The surface covered by this nanobody was a patch of helices and loops, mixing nonpolar and polar side chains, on an AraC-family transcriptional regulator from Bacillota. The target sequence may represent just one domain of that protein.

Target: MDMKDLILEIIEHIESNLGQEMNLDTIADKFGYSKFHLNRIFFENVGATIYKYIQFRRLSVAAEKLVTTGKPIVEIAYDTGYQSQQAFSIAFRQFYGYTPLQYRRIGVFIPLLKRFTAQNIIISLYENINMPFAA

Starting nanobody: QVQLVESGGGLVQPGRSLRLSCAASGYTFGIFASAWYRQAPGKQRELVASIELLNSTNYADSVKGRFTISRDNGKNTVYLQMNSLKPEDTAVYYCNVLPPAYWGQGTQVTVSS

Predicted complex (target, then binder):
């Protein structure tokens, strides 16, 4: 399995499990790598650590659901992997600058991060860009 | 302290181009996602274009093919290239960056004969 295929399989695993508990140890065990090596490979190819990718994807999916659906906020929190509405609201406000209710009322969705795809790998190689992240 | 400095607005004739810039200073984490919004008098603020962490872009249908969002993380700056401007593009344009969310104060774009 080459490096591109590995990254896309990790992405598929993450995306299929955004609403479930995930941690780096479990993901590393699934793919047969040390967690440090896997996270480095992922960062070099995706431009984010696995943990940041999961966090930003959860918040982006939640933001979309807040704008495009009428689902109760507590339901959105659980559907996107948070253990409580309070934990969700704190994280959401930290990253979007609004409470979930305020964001819903604005009615305009901006993803923090879209799902990573094979096309993103091709675009990254074409632009010859290694996007730095602040830790 | 983070500051957003918007520039590039102004009065132009239909069919001309403008390039808006939004420079973020004091930002320690870089720009992960950004968007340009606009608000015309008497209308709700609408999303014009967005760019996310890995450079995927979205555009309002009304600007597709005419506007291009881009960014330079080395300069913490987001751009909106606006070609083939129409009177309907007249609005105050707002820059937004996240995380955490910061908004610019807006720059006026007026397209008229």

The structures and outcomes here were all computed, so treat them as plausible predictions that no experiment has checked. Numbering runs sequentially along each chain, without an antibody scheme. Each trial was compared with the parent sequence, meaning the best design up to that point.

Upon Asn58→Asp in CDR2, the complex was predicted to form more readily. The starting nanobody had no reliable placement on the target, whereas the variant docked with Asp58 in a salt bridge to the target's Lys114. Asp is nearly the same shape as Asn, so the added negative charge probably helped anchor the loop. The edit was carried forward.

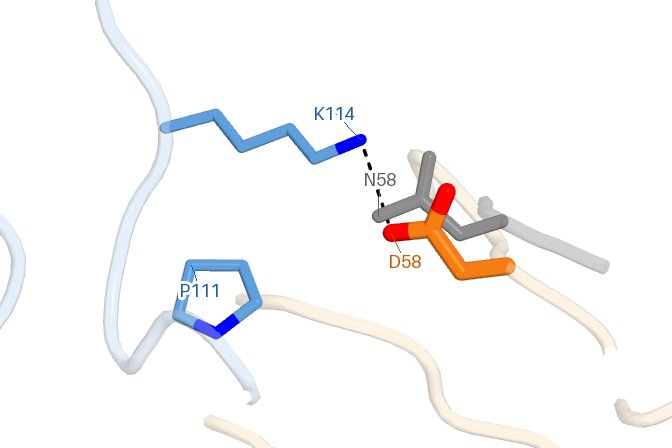
Asn58→Asp is shown near the target's Pro111 and Lys114, with the old side chain gray, the new one orange and target residues blue. The close-ups each come from a single predicted structure, whose polar contacts are dashed; a bond that most other predictions lack is treated as absent in the text.

Against the target, Glu52→Asn, also in CDR2, made for a much worse predicted binder. Glu52 had rested against the target's Lys114, and with Asn there the nanobody no longer settled into a credible position. The edit both shortened the side chain and removed its charge, and either could have mattered. Glu52 stayed.

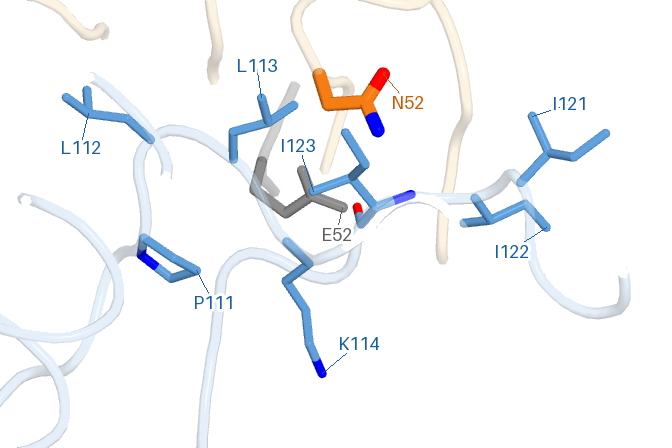
Glu52→Asn is shown with target residues Pro111 to Lys114 and Ile121 to Ile123.

Taken on its own, Glu52→Arg appeared to disfavor binding strongly in the model. Where Glu had touched the target's Lys114, Arg left no trustworthy complex to inspect. Arg has plenty of reach, but a positive charge beside a lysine would be expected to repel it. The edit was dropped.

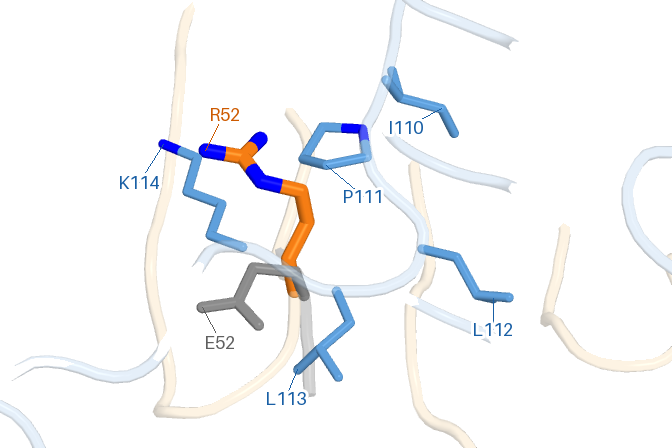
Glu52→Arg is laid onto the earlier design's pose, beside target residues Ile110 to Lys114.

Comparing Phe32→Ile in CDR1 with the parent sequence, the predicted advantage went to the variant by a wide margin. Phe32 had leaned on the target's Phe56; Ile kept that contact and also met the target's Leu112. A compact, branched side chain may have fitted between these hydrophobic residues more easily than a flat ring. Ile32 joined the parent sequence.

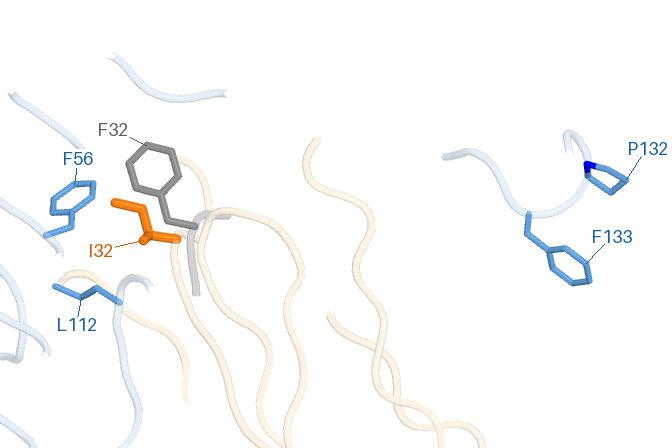
Phe32→Ile is shown with the target's Phe56, Leu112, Pro132 and Phe133.

The affinity prediction for Glu52→Gln came back sharply down. In the current parent sequence, Glu52 lay along the target's Pro111, Leu113 and Lys114 and hydrogen-bonded to the Lys114 backbone. With Gln, the model could not place the nanobody with any certainty. Since Gln is about the same size as Glu, this pointed to the carboxylate itself, which Asn and Arg also lacked. Glu was retained.

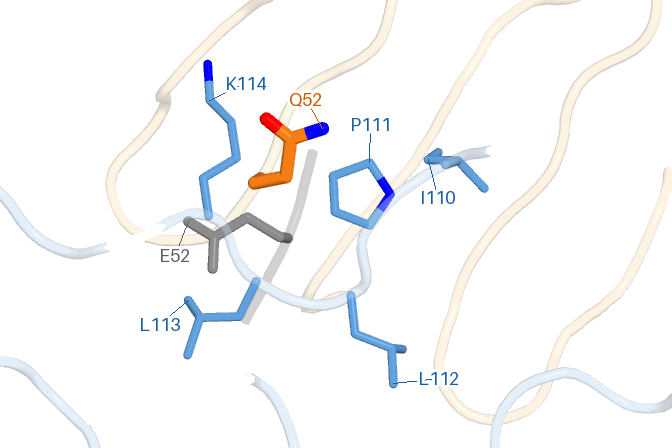
Glu52→Gln is shown alongside target residues Ile110 to Lys114.

Under Ser50→Thr in CDR2, predicted affinity went down. Ser50 had sat against the target's Ile110, while Thr only grazed Pro111. The binder's Tyr37 picked up Ile110, but its Leu47 lost that residue and its Ile32 lost the target's Leu112. The extra methyl group seems to have disturbed a close fit, and Ser50 was kept.

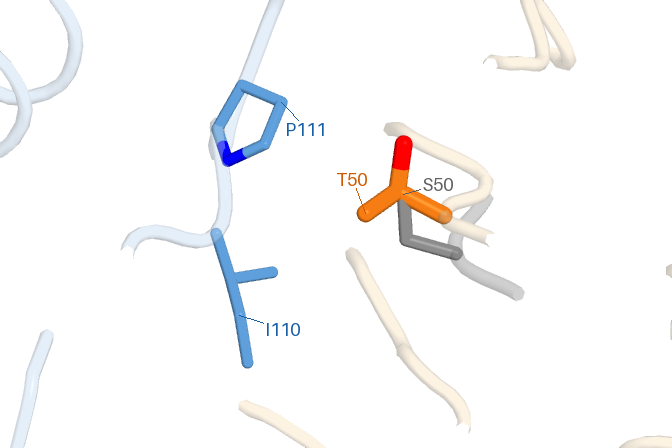
Ser50→Thr is shown next to the target's Ile110 and Pro111.

Upon Leu54→Met in CDR2, the modelled complex formed far less readily. Leu54 had nestled against the target's Val46, Gly47, Leu113 and Phe116. Met kept these except Gly47, and the binder's Pro99 gained a contact with the target's Leu112. Branched Leu may have suited the spot better than flexible Met, but such modest contact changes did not explain so large a drop. Leu54 remained.

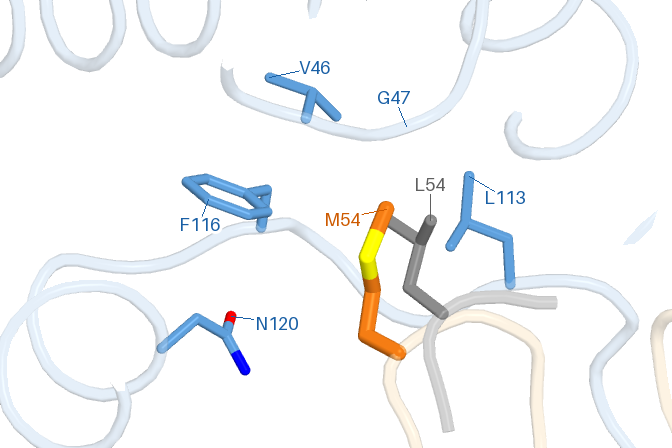
Leu54→Met is shown among the target's Val46, Gly47, Leu113, Phe116 and Asn120.

Leu98→Tyr in CDR3 made for a far poorer binder against this target, according to the prediction. Leu98 had been tucked among the target's Tyr96, Ile110 and Leu112, and the Tyr variant had no dependable docking position. A larger, rigid ring with a polar tip probably could not fit that hydrophobic space. The edit was discarded.

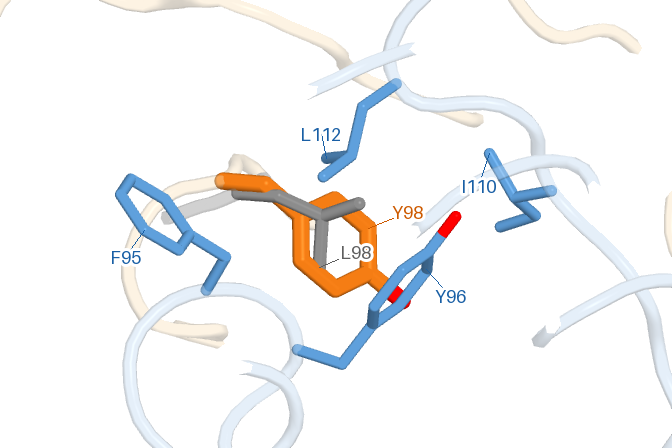
Leu98→Tyr is shown with the target's Phe95, Tyr96, Ile110 and Leu112.

By itself, Ser56→Asn in CDR2 appeared roughly neutral for predicted binding. Ser56 had touched the target's Lys114 and hydrogen-bonded to Asn120. Asn kept the Lys114 contact but lost the hydrogen bond, while the binder's Pro99 came up against the target's Leu112. Either that bond was worth little or the new contact offset it. The parent sequence kept Ser.

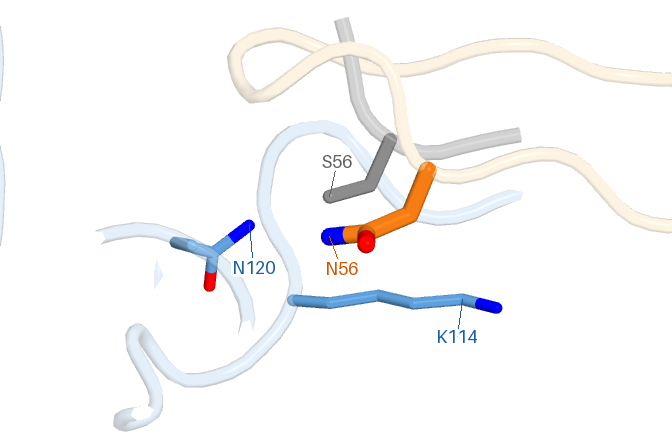
Ser56→Asn is shown near the target's Lys114 and Asn120.

Between Ala101→Asn in CDR3 and the parent sequence, computed binding favored the variant. Ala101 had merely brushed the target from Phe95 to Tyr98. Asn hydrogen-bonded to the backbone of the target's Tyr96 and rested on its Tyr98. The binder's Ile32 also reached the target's Phe95, and its Pro100 made a backbone hydrogen bond with Gly97, although its Trp103 lost a hydrogen bond to Tyr98. A short amide plausibly secured an edge that a methyl group could not, and Asn101 was adopted.

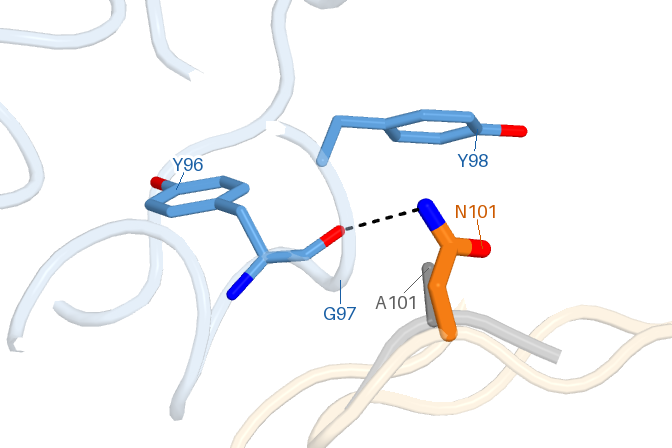
Ala101→Asn is shown beside the target's Tyr96, Gly97 and Tyr98.

For Glu52→Tyr and Ser56→Ile in CDR2, combined with Pro100→Arg in CDR3, the affinity prediction fell steeply. The nanobody shifted on the target. Tyr52 kept Glu's contacts with the target's Pro111 and Lys114 but lost Leu113. Ile56 lay against Phe116 and Asn120, giving up Ser's Lys114 contact and its hydrogen bond to Asn120. Arg100 bonded backbone to backbone with Phe95, where Pro had used Gly97.

Elsewhere, the binder's Leu53 and Leu54 met the target's Phe116, and Leu54 also met Asn120. However, Leu53 lost the target's Phe56 and a backbone hydrogen bond to Leu112, and the binder's Ile32 lost Phe95. This trial alone could not apportion the blame, and the whole set was rejected.

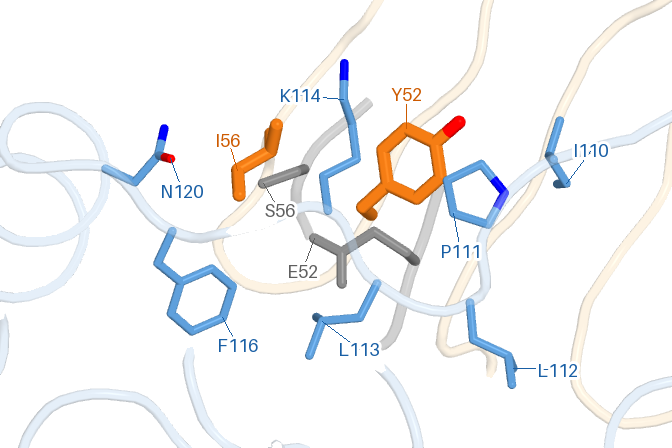
Glu52→Tyr and Ser56→Ile are shown with target residues Ile110 to Lys114, Phe116 and Asn120.

Under Glu52→Tyr alone, expected affinity dropped a long way. In place of Glu's contacts with the target's Pro111, Leu113 and Lys114, there was no convincing bound arrangement. This edit could therefore have been enough to account for the previous result. Every replacement tried here removed the negative charge, the simplest inference for why all fared badly. Glu52 stayed again.

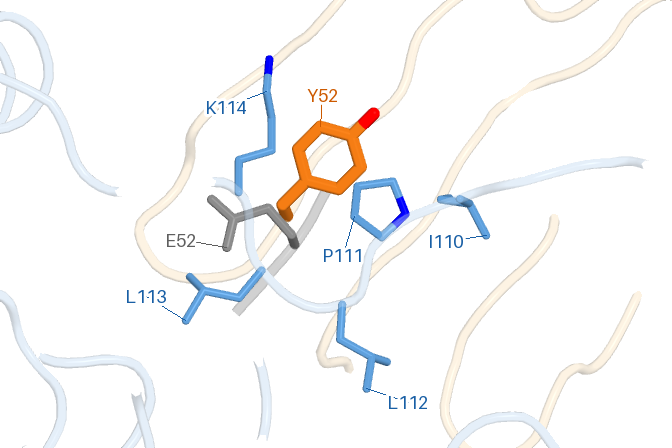
Glu52→Tyr is shown against target residues Ile110 to Lys114.

With Leu53→Phe and Ser56→Arg in CDR2, plus Pro100→Arg in CDR3, the complex was predicted to form more readily. Phe53 preserved Leu's contacts with the target's Phe56 and Leu113 and its backbone hydrogen bond to Leu112, and it extended to Ala48. Arg56, like Ser, touched the target's Lys114 and hydrogen-bonded to Asn120, but it also lay along Asn120 and bonded to the backbone of Lys114 and Arg115. Arg100 again swapped the backbone partner from Gly97 to Phe95.

A broader ring suits a hydrophobic patch, and Arg's long side chain can donate hydrogen bonds to exposed carbonyls. Still, none of these edits was tested alone, so the credit belonged to the set, which was carried forward whole.

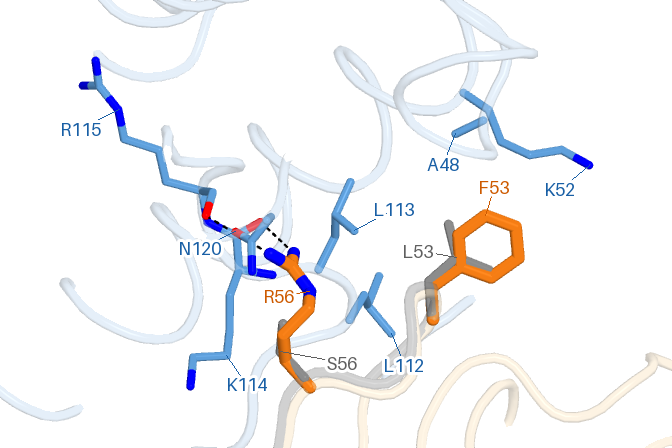
Leu53→Phe and Ser56→Arg are shown with the target's Ala48, Lys52, Leu112 to Arg115 and Asn120.

Against the target, Ala33→Gln in CDR1 yielded a much weaker modelled binder. Ala33 had touched the target's Leu112, and Gln touched Ile110 as well. But the binder's Ala35 lost Ile110, and its framework residues Tyr37 and Leu47 both lost the target's Val108. The longer, polar side chain probably propped the surfaces apart, so Ala33 was kept.

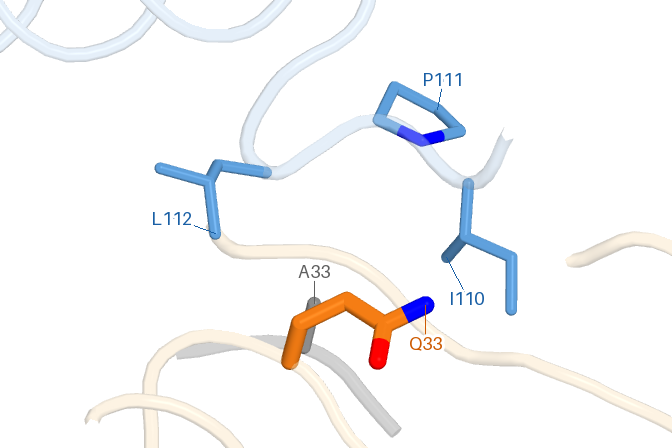
Ala33→Gln is shown near the target's Ile110, Pro111 and Leu112.

Taken alone, Leu98→Pro appeared to disfavor predicted binding. Pro held on to the target's Tyr96 but fell short of Ile110 and Leu112. The binder's Arg100 also lost its backbone bond to Phe95, Asn101 no longer lay against Tyr96, and Arg56 no longer lay against Asn120. Pro likely underfilled the space that Tyr had seemed to overfill, and it may have reshaped CDR3. Leu98 stayed.

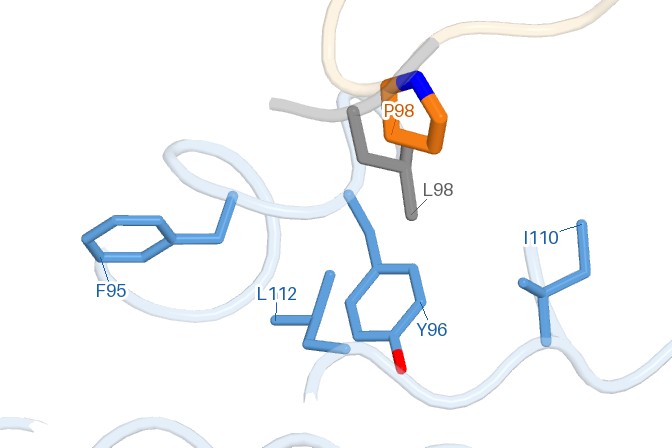
Leu98→Pro is shown among the target's Phe95, Tyr96, Ile110 and Leu112.

Setting Phe53→Gln against the parent sequence, the predicted advantage lay with the parent. Gln kept the contacts with the target's Phe56 and Leu113 and the backbone bond to Leu112, but lost Ala48. A polar amide was presumably a poorer match than a ring for these nonpolar neighbors, and Phe53 was retained.

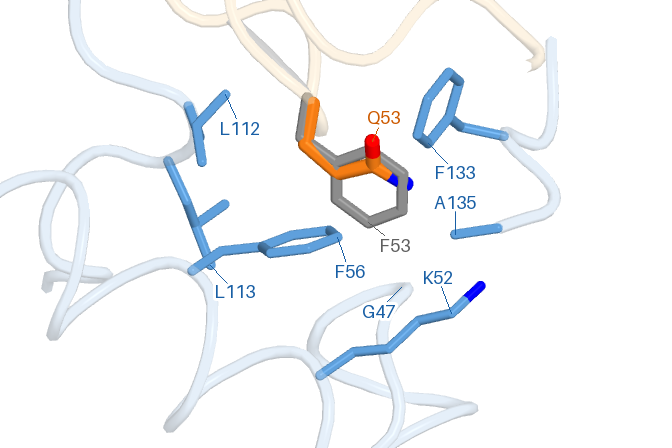
Phe53→Gln is shown with nearby target residues, including Gly47, Lys52, Phe56, Leu112 and Leu113.

The best design overall carried Phe32→Ile, Leu53→Phe, Ser56→Arg, Asn58→Asp, Pro100→Arg and Ala101→Asn. It was predicted to bind far better than the starting nanobody, with a confidently modelled interface.

Final nanobody: QVQLVESGGGLVQPGRSLRLSCAASGYTFGIIASAWYRQAPGKQRELVASIEFLNRTDYADSVKGRFTISRDNGKNTVYLQMNSLKPEDTAVYYCNVLPRNYWGQGTQVTVSS

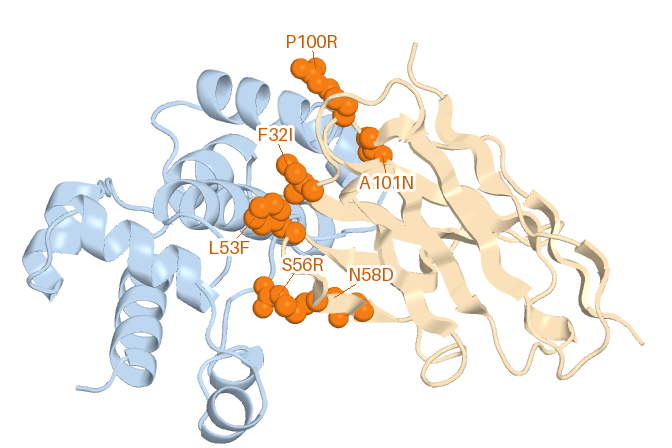
The whole final complex is shown with the target pale blue, the binder pale orange and side chains that differ from the start as orange spheres.

For this target, the predictions favored a binder that gripped the loop from Val108 to Arg115. Around the target's Lys114, they favored acidic side chains: Asp58 for the salt bridge, and Glu52, for which no tested substitute came close. Arg56 added backbone hydrogen bonds there, though it was favored only as part of a set.

The hydrophobic surface called for nonpolar side chains of the appropriate shape. The binder's Ile32 met the target's Phe56, Phe95 and Leu112; Phe53 met Ala48, Phe56 and Leu113; Leu54 met Val46, Gly47 and Leu113; and Leu98 met Tyr96, Ile110 and Leu112. Small residues were favored at binder positions 33 and 50, apparently letting the framework lie close to the target's Val108 and Ile110. At the CDR3 edge, a short polar side chain, Asn101, suited the target's Tyr96 backbone.

The predictions argued against removing the charge at binder position 52, adding bulk at 33 or 50, putting a polar side chain at 53, or trading the fitted leucines at 54 and 98 for side chains of another shape.